Student: The target is a MoaD/ThiS family protein from Candidatus Bathyarchaeota archaeon: MQIEVKYLTYIRDLTRTNSEIIEIEGEMDLFELIRILGKRYGDDFYELILDTEKMELKNGVIIGINGKVARRLDEKIRDGDTLVLSIAVGGG

The starting nanobody, numbered sequentially, is: QVQLVESGGGSAQPGGSLRLSCAVSGSKFIPKYMGWFRQAPGKQRELVARIASVGGSTNYADSVKGRFTISRDNGWNTVYLQSNSLKPEDSAVYYCNVEAFEYGSDEDEDYWGQGTQVTVSS

Tutor: Every structure and effect on binding here is a computational prediction, not a measurement.

Student: What happens with K32I in the binder's CDR1 and D106E in CDR3?

Tutor: The mutant ranks about level with the start, which remains the baseline. I32 removes a positive charge near target R35 but gives up packing against target F31. E106 loses the aspartate's salt bridge to target K39 and its backbone hydrogen bond to R35. Relieved repulsion may offset the lost contacts.

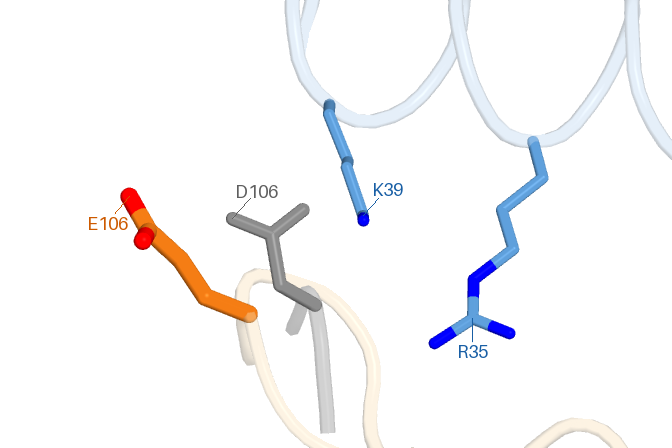
D106E beside target R35 and K39, with the old side chain gray, the new one orange and target residues blue. In every panel, a dashed line is a polar contact in that particular model; the discussion ignores those that don't recur across predictions.

Student: And F101Q in CDR3?

Tutor: It ranks lower. The phenylalanine rests against target F31, R35 and Y46. Glutamine hydrogen-bonds to R35 and Y46 instead, while binder S105 and D106 lose their backbone bonds to R35. Polar contacts seem a poor trade for a ring here.

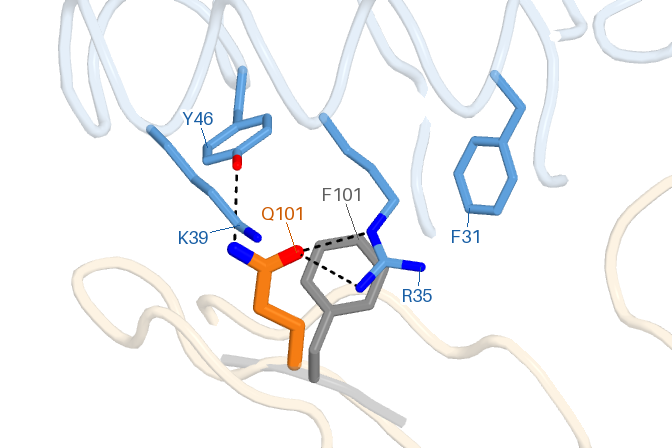
F101Q with target F31, R35, K39 and Y46.

Student: What about G104A, in the same loop?

Tutor: This one ranks higher and becomes the baseline. Glycine only grazes target K39 and Y46, alanine only grazes target D43, and binder D106 loses some contacts. That doesn't explain the gain, though alanine may restrict the loop's flexibility.

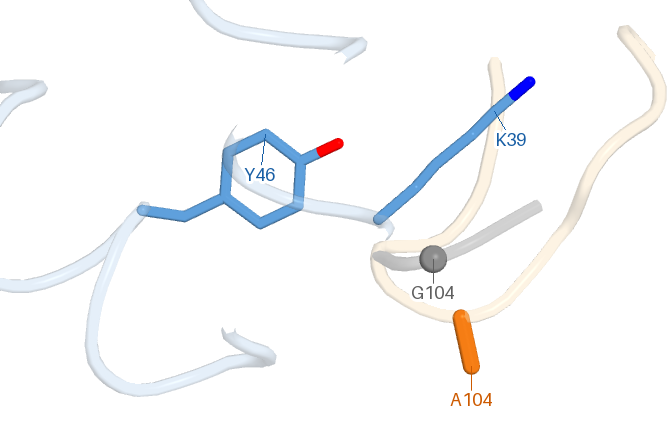
G104A with target K39 and Y46.

Student: How does D108Y in CDR3 fare?

Tutor: Far lower. Aspartate forms a salt bridge with target R35, whereas tyrosine lies against the arginine without balancing its charge. Binder F101 also loses contact with target F31.

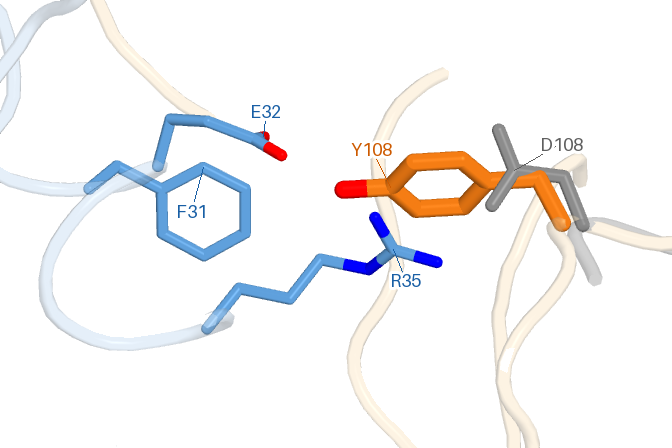
D108Y with target F31, E32 and R35.

Student: Suppose Y103N and D108W go into CDR3 together.

Tutor: The pair ranks far below the baseline. Y103 lies across target D43, Y46 and E47, but asparagine hardly reaches D43. W108 trades the R35 salt bridge for packing against target F31 and R35. Binder A104 gains contacts, while binder K28 loses its salt bridge to D43. Either substitution could be responsible.

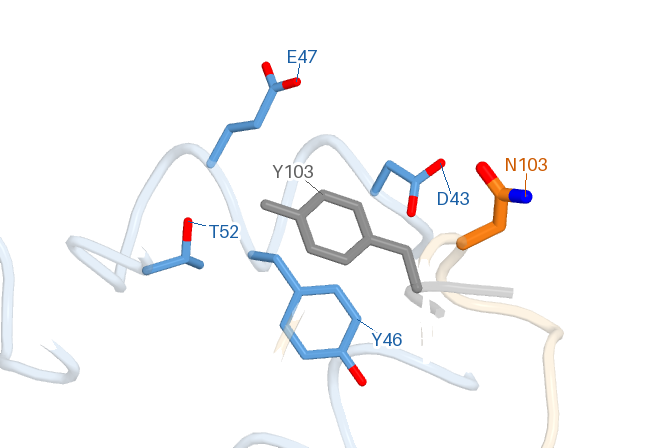
Y103N with target D43, Y46, E47 and T52.

Student: What of P31V in CDR1 with Y103V?

Tutor: That mutant ranks higher, so both substitutions join G104A in the baseline. V31 has less contact with target M55 than proline does. V103 keeps target D43 and Y46 but lets go of E47. Binder F101 leaves Y46, while binder D106 gains a salt bridge and backbone hydrogen bond to target R35, plus packing against target K39. CDR3 may sit better this way, but neither substitution can be credited alone.

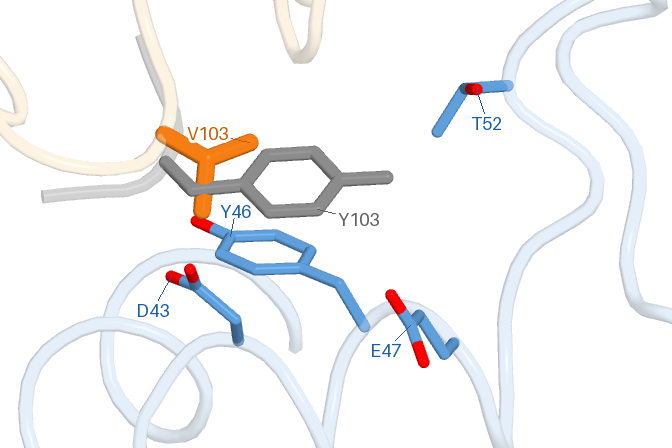
Y103V with target D43, Y46, E47 and T52.

Student: And F29S in CDR1?

Tutor: It ranks far lower. F29 only brushes target T52, and serine makes no lasting contact. Yet binder K28 loses its salt bridge to target D43, and framework W76 loses hydrogen bonds to the backbone of target E53 and K54. The ring may support the binder's own structure, positioning those residues.

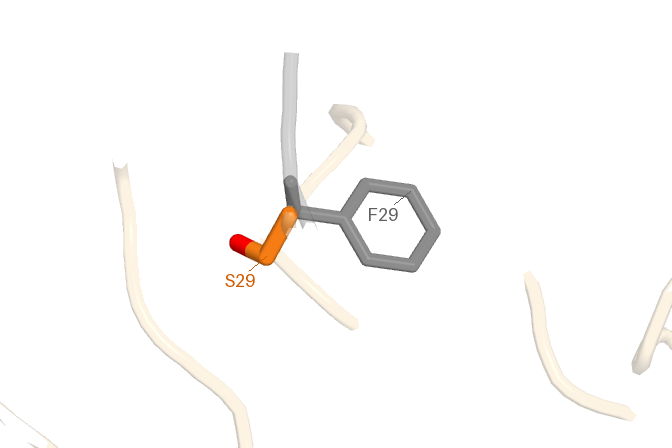
F29S, with no target residue near enough to be drawn.

Student: How about G55R in CDR2 with F101Y?

Tutor: Together they rank far lower, with no reliable placement on the target. G55 sits at the edge of target R72 and D74, where arginine adds bulk and possible repulsion from R72. Y101 adds a hydroxyl to the ring that meets target F31 and R35. Their effects can't be separated.

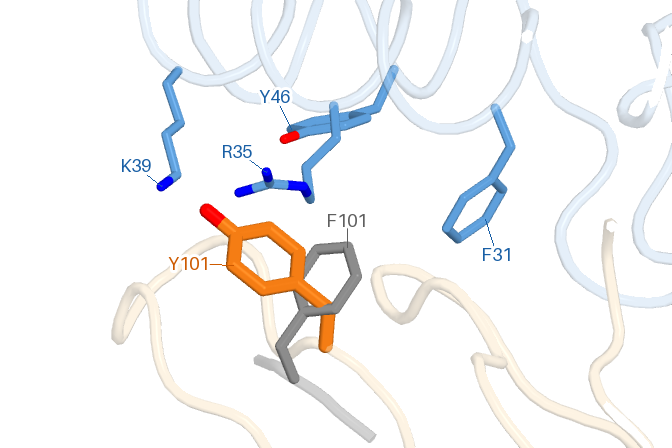
F101Y with target F31, R35, K39 and Y46.

Student: What do V103A and D106Y do?

Tutor: The ranking drops sharply, and the binding mode becomes uncertain. Alanine offers less surface to target D43 and Y46, and tyrosine removes the charge paired with target R35. Either could matter.

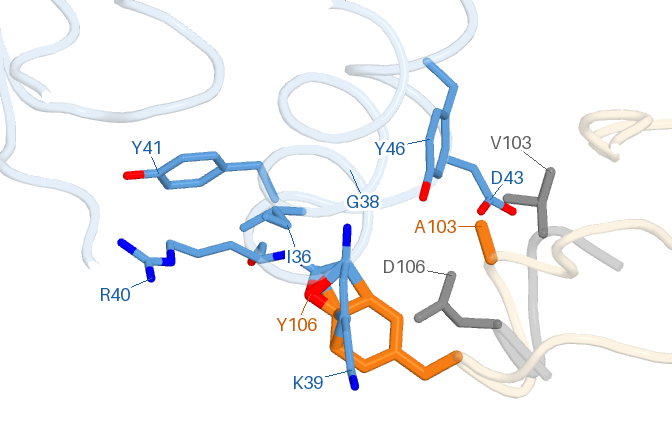
D106Y and V103A amid target residues including K39, D43 and Y46.

Student: And S53D in CDR2 with F101K?

Tutor: This mutant ranks far lower, without a dependable modelled arrangement. S53 lies against target M55, a nonpolar neighbor that may not suit aspartate. Lysine replaces the ring touching target F31 and brings positive charge toward target R35. Both are plausible causes.

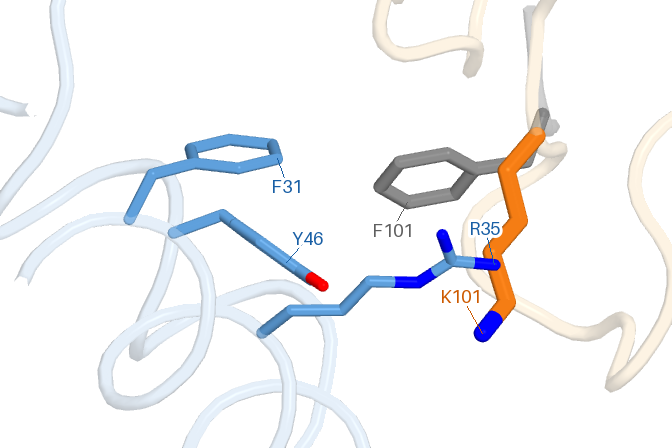
F101K, overlaid on the earlier design's pose, with target F31, R35 and Y46.

Student: What does D108W do alone?

Tutor: It ranks far below the baseline, and its position on the target is unclear. Like tyrosine, tryptophan cannot form the salt bridge with target R35. The lost charge, the added bulk or both may be the problem.

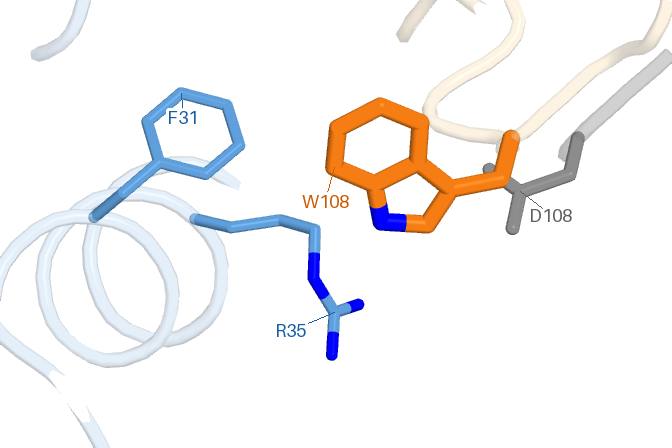
D108W with target F31 and R35.

Student: And D106A?

Tutor: Far lower, with no trustworthy complex predicted. Alanine removes the carboxylate that pairs with target R35 and shortens the side chain lying against target K39. Since it adds no bulk, the loss of the aspartate itself probably explains the drop.

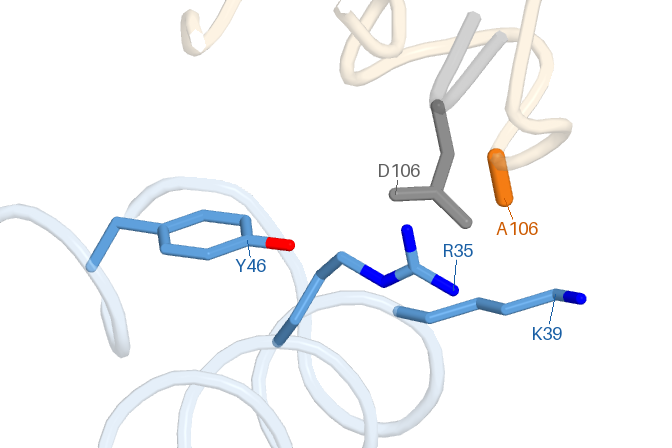
D106A with target R35, K39 and Y46.

Student: What about E107L next door?

Tutor: The ranking is essentially unchanged, and the baseline stays. Glutamate and leucine both only skim target R35. An acid in this loop apparently matters when it is placed to pair with the target, and E107 is not.

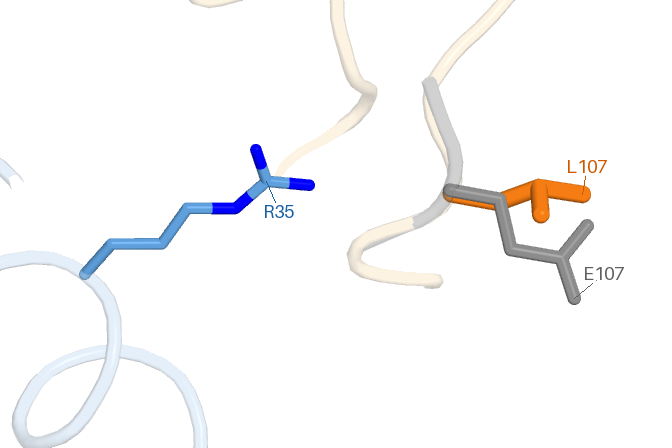
E107L with target R35.

Student: How do V103W and D106Q fare together?

Tutor: They rank far lower. W103 covers target D43 and Y46 and extends to E47. Q106 still lies against target K39 and hydrogen-bonds to Y46, but loses both the salt bridge and the backbone bond to target R35. The new contacts apparently don't compensate, though tryptophan's bulk could also hurt.

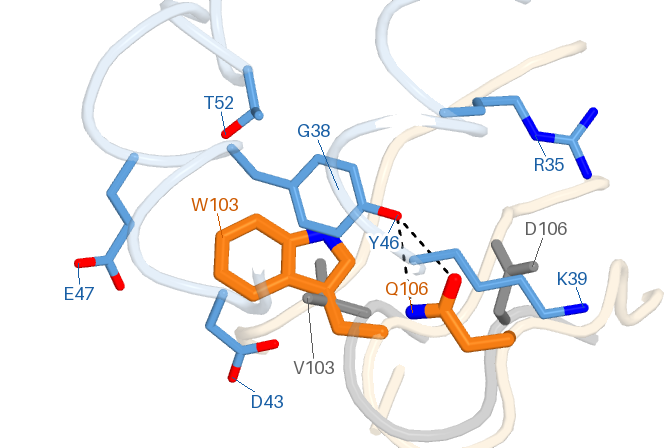
D106Q and V103W amid target residues including R35, K39, D43, Y46 and E47.

Student: What about F101I with D106G?

Tutor: That combination falls far down the ranking and has no convincing placement. Isoleucine stays hydrophobic but lacks the flat ring that meets target F31 and R35. Glycine removes the acid and may loosen the loop. Given D106A, the change at 106 could be enough, so this says little about isoleucine.

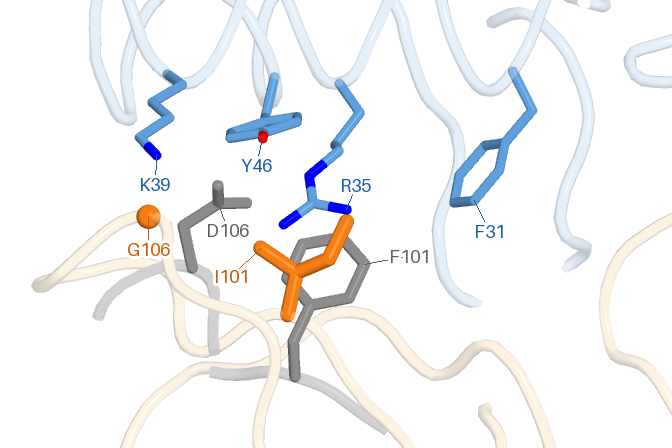
F101I and D106G with target F31, R35, K39 and Y46.

Student: And D106Y by itself?

Tutor: It ranks far lower, again with an uncertain binding mode. Tyrosine cannot replace the charge pairing with target R35, and may crowd target K39. So this substitution causes a large drop even without V103A.

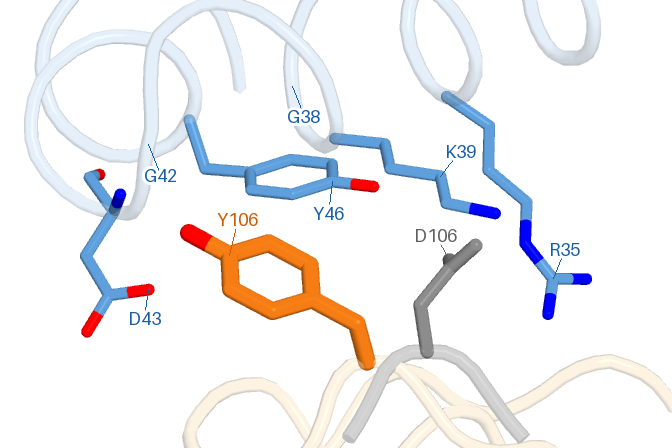
D106Y, overlaid on the earlier design's pose, with target residues including R35, K39, D43 and Y46.

Student: Which design comes out best overall?

Tutor: The one carrying P31V, Y103V and G104A. It ranks far higher than the start, and its predicted interface is moderately confident: QVQLVESGGGSAQPGGSLRLSCAVSGSKFIVKYMGWFRQAPGKQRELVARIASVGGSTNYADSVKGRFTISRDNGWNTVYLQSNSLKPEDSAVYYCNVEAFEVASDEDEDYWGQGTQVTVSS

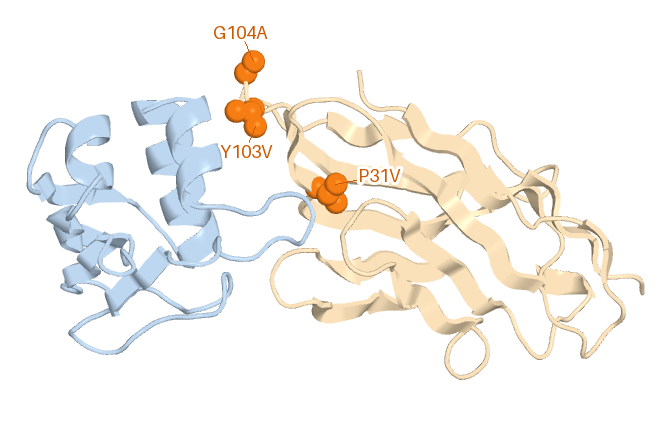
The final complex, with the target pale blue, the binder pale orange and the side chains that differ from the start as orange spheres.

Student: So what does this target want from a binder?

Tutor: The predictions favor acids at binder 106 and 108, both paired with R35 on a target helix, and phenylalanine at 101 against target F31 and R35. Glutamate at 106 holds level in an earlier background alongside K32I, but every mutant with an uncharged residue at 106 or 108 ranks far lower. Binder 107 tolerates leucine.

Near target D43 and Y46, the predictions favor alanine at 104 and valine at 103, the latter together with V31. Binder K28 supplies a positive charge for target D43 and E47. Hydrophobic I30 and V54 flank target F31, and W76 engages the target loop from E53 to M55, though none of these four binder positions is varied directly.

Avoid removing the acids at 106 and 108, putting glutamine at 101, or shrinking F29 to serine, since a residue with little target contact may still hold the interface in shape.